Engineer: The target is an ester cyclase from unclassified Anaerolineae, possibly one domain of it.

Target sequence: MSVREIAESFTKAMNSGDWEKVESFLSEDFKFMGPVPEPMSGKQWVRLSKSMLRAFPDIQYHFRIDSIEGDVVRTTTRLTGTHTGGLDLTAMGLGVIPATGISFSNPEEEGEAVVKGDKVVSLHVKSVEGSGLMGILQKIGVEVPVK

Starting minibinder: SDRKLWARFLSKLMQKELKKVDQNDPEVKEAKEKFEEAAEKVMEADEEQTAEAYQEFMKKFQELLEVIRKALNQ

Folding the sequences together gives this model.
């Protein structure tokens, strides 16, 4: 498959919330980098993303391809959703954040995916103020669970 | 880096939790001081030290949360 065909399928899977399909595109050594404290493996990133989908069943990524240059796919994402389920951030030391009912709309985030062969080998999302997981936590007024 | 950004964010959250307990309690005070020292080390860390500093910061963050939980459940 071409880089464009892989990128389009990956984008469609992300926008539909099909995290099993997204995972199928990831290389074994895939790394997610960006508005998270540490780089994540594909398994870690998919696990977090599934937790997000449970917490925000209406989550939308508005993920789109902006350009393709060789193996490099430039992307834009804008996260929106409503916090109606528990948000499990136990892997980040924050526990489970109970539903707040609050809707959020983050600013756009630029990203860069690298495709090699039929696999996405990395996704780097550039941090901007109010974006990413941190922006969501700020908007839903998260408090650290002490229970 | 993103580690420093997250350490600042988590420190702000911790300050909100600390307001819920008696910060003059010796156990709280000790855990708070260790947490603040670890946070400072994240901010001072260079590229070679940043991962280890952040791991220690998260350890102290969790230890302080446990002390706060204990104080709130008395």
């Amino acid at each position: 498959m071409s880089v464009r065909e892989i990128a389009e399928s990956f984008t469609k899977a992300m926008n539909s919330g099909d995290w099993e399909k997204v995972e199928s595109f990831l290389s074994e050594d895939f790394k997610f980098m960006g508005p998270v404290p540490e780089p994540m493996s594909g398994k870690q990133w998919v696990r977090l993303s599934k937790s997000m989908l449970r917490a925000f069943p209406d989550i939308q990524y508005h993920f789109r391809i902006d350009s393709i240059e060789g193996d490099v796919v430039r992307t834009t994402t804008r996260l929106t959703g409503t916090h109606t389920g528990g948000l499990d951030l136990t892997a980040m030391g924050l526990g489970v954040i109970p539903a707040t009912g609050i809707s959020f709309s983050n600013p756009e985030e630029e990203g860069e995916a690298v495709v090699k062969g039929d696999k996405v080998v990395s996704l780097h999302v550039k941090s901007v103020e109010g974006s990413g997981l941190m922006g969501i936590l700020q908007k839903i007024g998260v408090e650290v669970p002490v229970k | 880096s993103d580690r420093k950004l997250w350490a600042r964010f988590l420190s702000k959250l911790m300050q909100k939790e600390l307001k819920k307990v008696d910060q003059n309690d010796p156990e709280v005070k000790e855990a708070k001081e260790k947490f603040e020292e670890a946070a400072e080390k994240v901010m001072e860390a260079d590229e070679e030290q940043t991962a280890e500093a952040y791991q220690e910061f998260m350890k102290k963050f969790q230890e302080l949360l446990e002390v706060i939980r204990k104080a709130l459940n008395q």

None of these binders has been made or assayed, so structures and outcomes alike are predictions.

The first design changes the binder's R to V at position 3 and L to V at position 72. R3, in helix 1, forms a salt bridge with target E38, and L72, in helix 3, rests on target V146. What happens?

Analyst: It ranks far lower than the starting design, our template, and has no reliable bound structure. Valine cannot make the salt bridge and has less reach than leucine, so either substitution could be responsible.

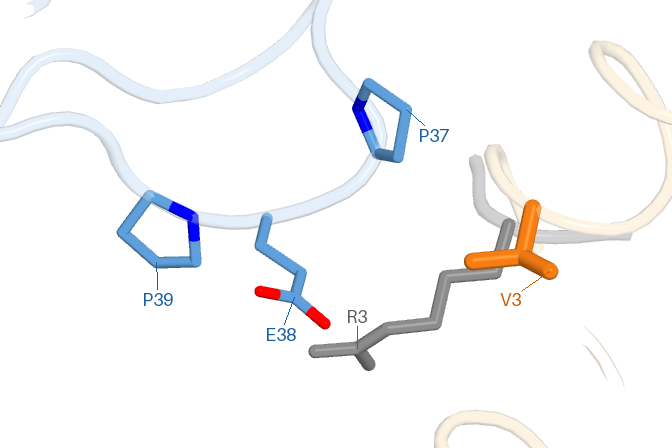
R to V at binder position 3 near target P37, E38 and P39, with the old side chain gray, the new one orange and target residues blue. The close-ups each come from a single predicted structure, whose polar contacts are dashed; only those that persist from model to model count as bonds in the text.

Engineer: What about D to E at position 2 and E to A at position 30? D2 hydrogen-bonds to target S127, while E30, in helix 2, has no lasting target contact.

Analyst: The ranking is essentially unchanged, so the template stays. The longer E2 keeps the hydrogen bond and adds contact with target G34 and P35, to no evident benefit. A30 stays off the interface.

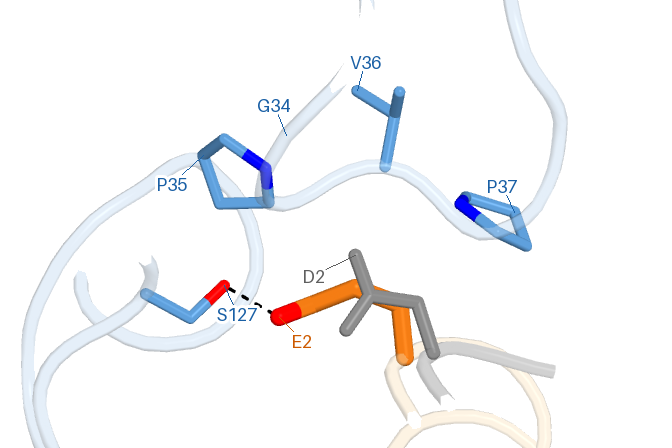
D to E at position 2, near target G34, P35 and S127.

Engineer: Take L to F at position 5 and R to V at position 69. L5 lies against target M134, and R69 against target V146 and K147.

Analyst: This is expected to be a much weaker binder, and its placement is uncertain. The ring may crowd M134, or valine may fall short of the target.

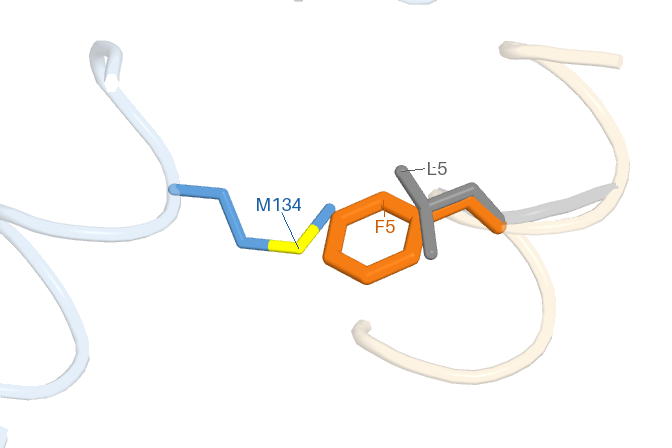
L to F at position 5, overlaid on the template's pose beside target M134.

Engineer: And F to S at position 61, with R to K at position 69? F61, in helix 3, touches target L94 and V144, beside R69's contacts with V146 and K147.

Analyst: It underperforms badly in silico, with no dependable complex. Replacing a large hydrophobic ring with a small polar group plausibly leaves a gap, though lysine may contribute too.

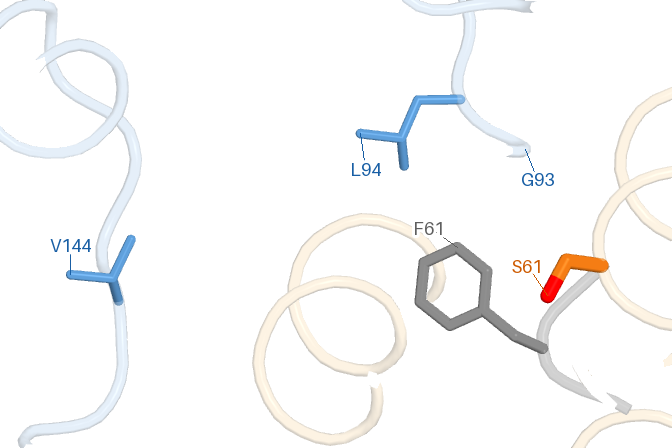
F to S at position 61, near target G93, L94 and V144.

Engineer: Suppose we change R to H at position 3 and E to K at position 17. R3 pairs with target E38, and E17 touches target V144 near the similarly charged target E143.

Analyst: The design ranks far lower and finds no convincing position on the target. Lysine should relieve the repulsion, but histidine, shorter than arginine and mostly neutral, may give up more.

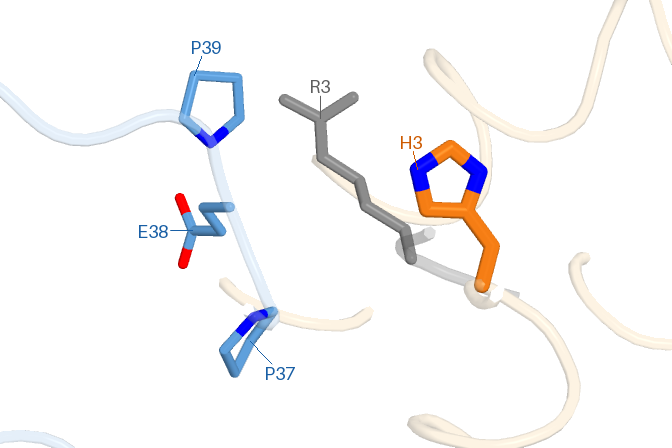
R to H at position 3, near target P37, E38 and P39.

Engineer: How about R to H at position 3 with F to D at position 9? Besides R3's salt bridge, this involves F9's contacts with target M134, L137 and Q138.

Analyst: A much weaker binder is expected, with no trustworthy arrangement. Aspartate would put charge against a largely hydrophobic target helix, but its effect cannot be separated from histidine's.

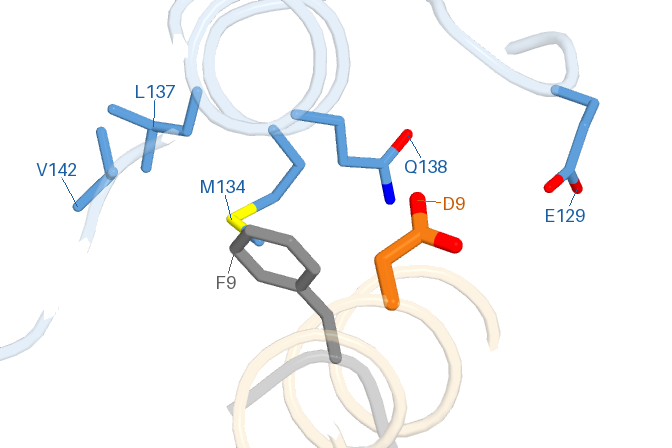
F to D at position 9, near target M134, L137 and Q138.

Engineer: Consider D to W at position 2 and M to L at position 58. D2 bonds to target S127, and M58, in helix 3, only grazes target M92.

Analyst: This ranks lower. W2 hydrogen-bonds to the backbone of target G34 and V125 and lies against G34, P35, K126 and S127, while L58 makes no persistent contact. Binder R3 and Q55 gain hydrogen bonds to the target's P37 backbone and E38, respectively, but binder K20 loses its salt bridge with target E143. The added contacts evidently don't ensure a better design.

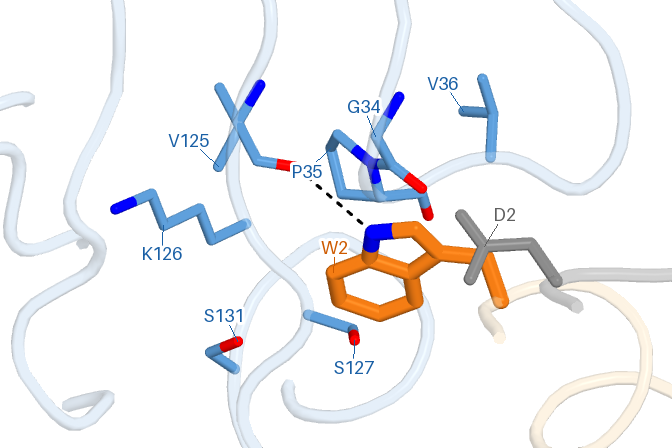
D to W at position 2, near target G34, P35, V125, K126 and S127.

Engineer: What of R to V at position 3 and F to W at position 9? The old residues meet target E38 and the target's M134, L137 and Q138 patch, respectively.

Analyst: In silico it underperforms by a wide margin, without a credible binding mode. V3 also appeared in an earlier large drop, so tryptophan need not be the cause.

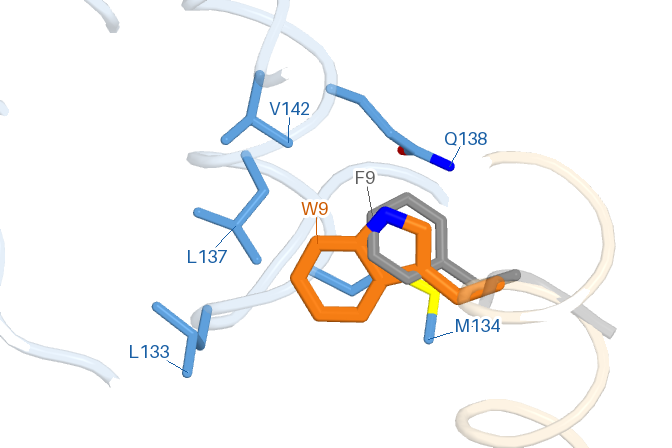
F to W at position 9, overlaid on the template's pose near target M134, L137 and Q138.

Engineer: Now R to L at position 3, where arginine pairs with target E38, and L to I at position 65, where helix 3 touches target V144?

Analyst: It ranks far lower, and the complex is poorly defined. Isoleucine's branching could matter, but every replacement of R3 so far accompanies a large drop, suggesting a need for a long, positive side chain.

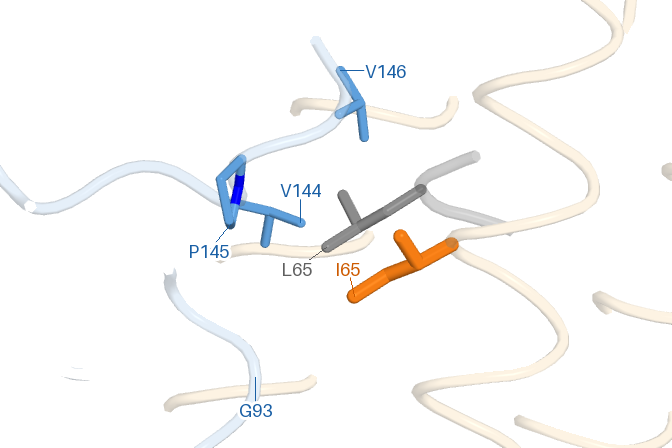
L to I at position 65, near target G93, V144, P145 and V146.

Engineer: How do D to I at position 2 and Y to W at position 54 fare? D2 bonds to target S127, and Y54, in helix 3, rests on target P37.

Analyst: The design is expected to be a stronger binder and becomes the template. I2 sits against target P35, and W54 covers target P37 and E38. Binder R3 now hydrogen-bonds to P37's backbone in place of its salt bridge, while binder L10 loosens from target L94 and K20 loses target E143. Nonpolar cover probably suits this proline-rich loop, though neither substitution is isolated.

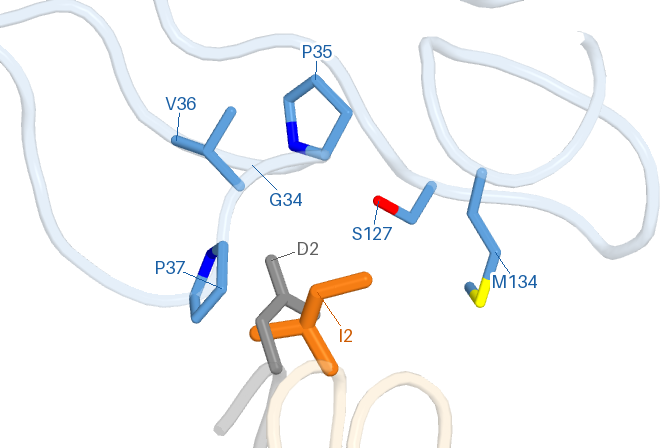
D to I at position 2, near target P35, V36 and S127.

Engineer: On that template, what about R to K at position 3 and F to Y at position 9? R3 touches and bonds to target P37, and F9 contacts target M134, L137 and Q138.

Analyst: It ranks about level, so neither is kept. K3 and Y9 preserve those contacts, which suggests lysine can stand in for arginine. Binder Q55 bonds to target E38, binder Q62 engages target A91 and M92, and binder E17 no longer lies near target E143, all without a net gain.

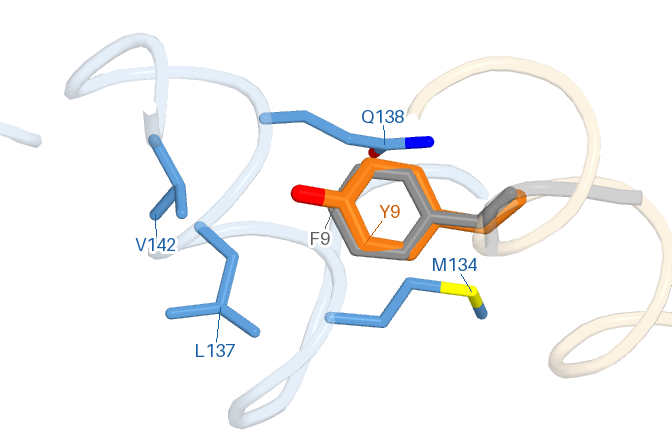
F to Y at position 9, near target M134, L137 and Q138.

Engineer: And F to Y at position 9 with E to K at position 47? F9 sits on that same patch, and E47, in a loop, has no stable target contact.

Analyst: This outperforms the template in silico, and both substitutions carry forward. Y9 keeps the same partners, K47 stays clear of the target, and binder E17's clash of charge with target E143 disappears. That also happened in the previous design, so contacts don't explain the gain.

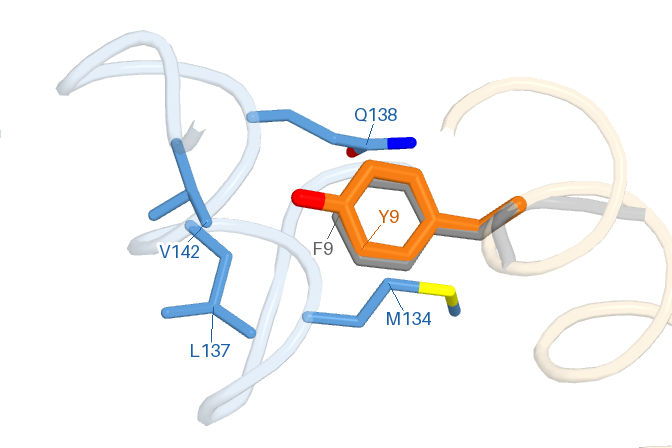
F to Y at position 9, beside target M134, L137, Q138 and V142.

Engineer: Take L to Y at position 10 and E to D at position 27. L10 just brushes target L94, and E27, in helix 2, is off the interface.

Analyst: A far weaker binder is expected, with no settled placement. Tyrosine may be too bulky here, or aspartate may destabilize helix 2.

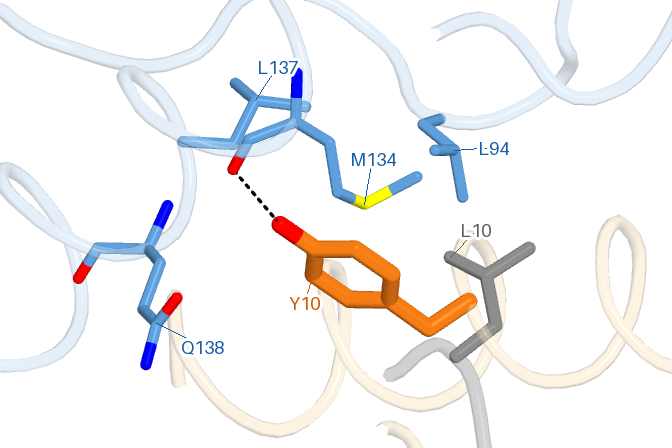
L to Y at position 10, near target L94, M134 and L137.

Engineer: What about Y to W at position 9 and R to L at position 69? Y9 covers target M134, L137 and Q138, while R69 now touches target V146 and bonds to target G93's backbone.

Analyst: It ranks lower. W9 keeps its partners and adds target V142. L69 retains V146 but cannot make the hydrogen bond. That loss is a plausible cause, although tryptophan's bulk could also count.

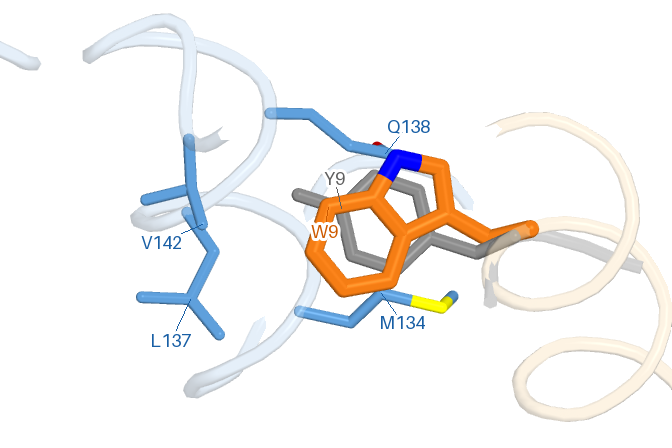
Y to W at position 9, near target M134, L137, Q138 and V142.

Engineer: Then E to L at position 36, in helix 2, and Q to E at position 49, in helix 3? Neither residue consistently touches the target.

Analyst: In silico it performs much like the template, which stays. Both new residues remain off the interface, probably explaining the tolerance.

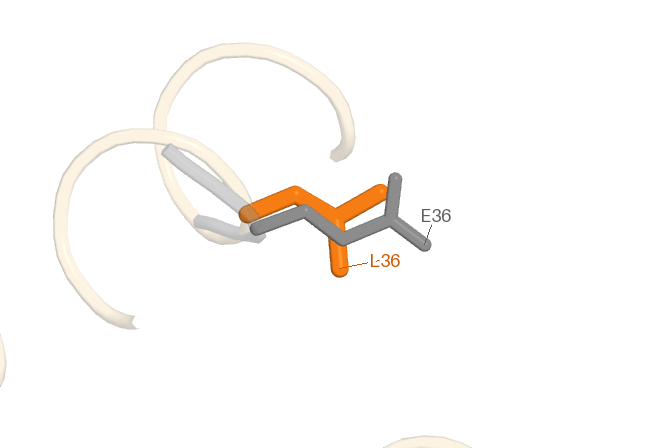
E to L at position 36, with no target residue close enough to draw.

Engineer: Consider L to E at position 5 and D to L at position 25. L5 leans on target M134, and D25 sits in a loop without regular target contact.

Analyst: It ranks higher and becomes the template. E5 only skims target S127 and M134, and L25 stays away. Binder Q62 gains a hydrogen bond to target A91's backbone and contact with M92, but these appeared earlier without a gain, so the reason is unclear.

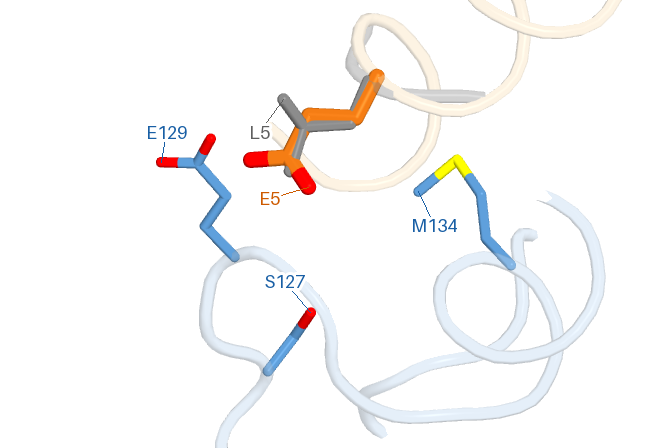
L to E at position 5, near target S127, E129 and M134.

Engineer: And R to P at position 3 with L to M at position 10? R3 touches and bonds to target P37, and L10 now contacts target M92.

Analyst: It underperforms severely in silico. P3 still touches P37 but loses the hydrogen bond, while M10 keeps M92. Binder I2 gains contact with target S127, and binder Q62 loses M92. Proline's inability to donate that bond is a likely cause, though methionine may share responsibility.

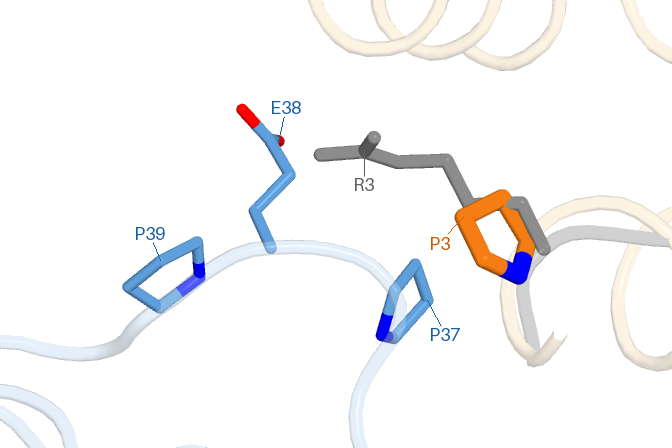
R to P at position 3, near target P37, E38 and P39.

Engineer: Which design is best overall, and what does this target want?

Analyst: The best is the template carrying I2, E5, Y9, L25, K47 and W54. It ranks far higher than the start and has a confidently predicted interface.

Final sequence: SIRKEWARYLSKLMQKELKKVDQNLPEVKEAKEKFEEAAEKVMEADKEQTAEAWQEFMKKFQELLEVIRKALNQ

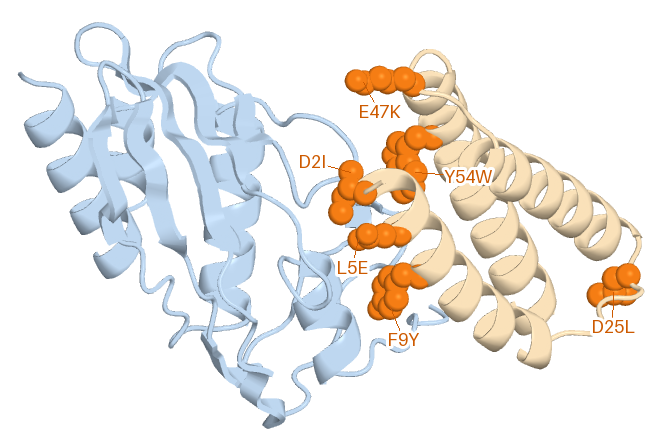
The final complex, with the target pale blue, the binder pale orange and the substituted side chains as orange spheres.

Analyst: The predictions favor hydrophobic and aromatic side chains from helices 1 and 3, supported by hydrogen bonds to the target's backbone. Binder I2 and W54 cover the target loop from P35 to E38, where position 3 seems to need a long, positive donor, R or K. Binder W6, never varied, bonds to target P35's backbone and spans P37, M92, L133, M134 and L137. Position 9 suits Y or F against target M134, L137 and Q138.

Binder L10, M58, F61, Q62 and L65 meet the target's A91 to L94 stretch, while R69 bonds to target G93 and joins L72 on V146. Position 5 need not be hydrophobic.

The predictions argue against V, H, L or P at position 3, D or W at 9, W at 2, Y at 10, S at 61 and replacing R69. All of these come paired with another substitution, so each caution is an inference.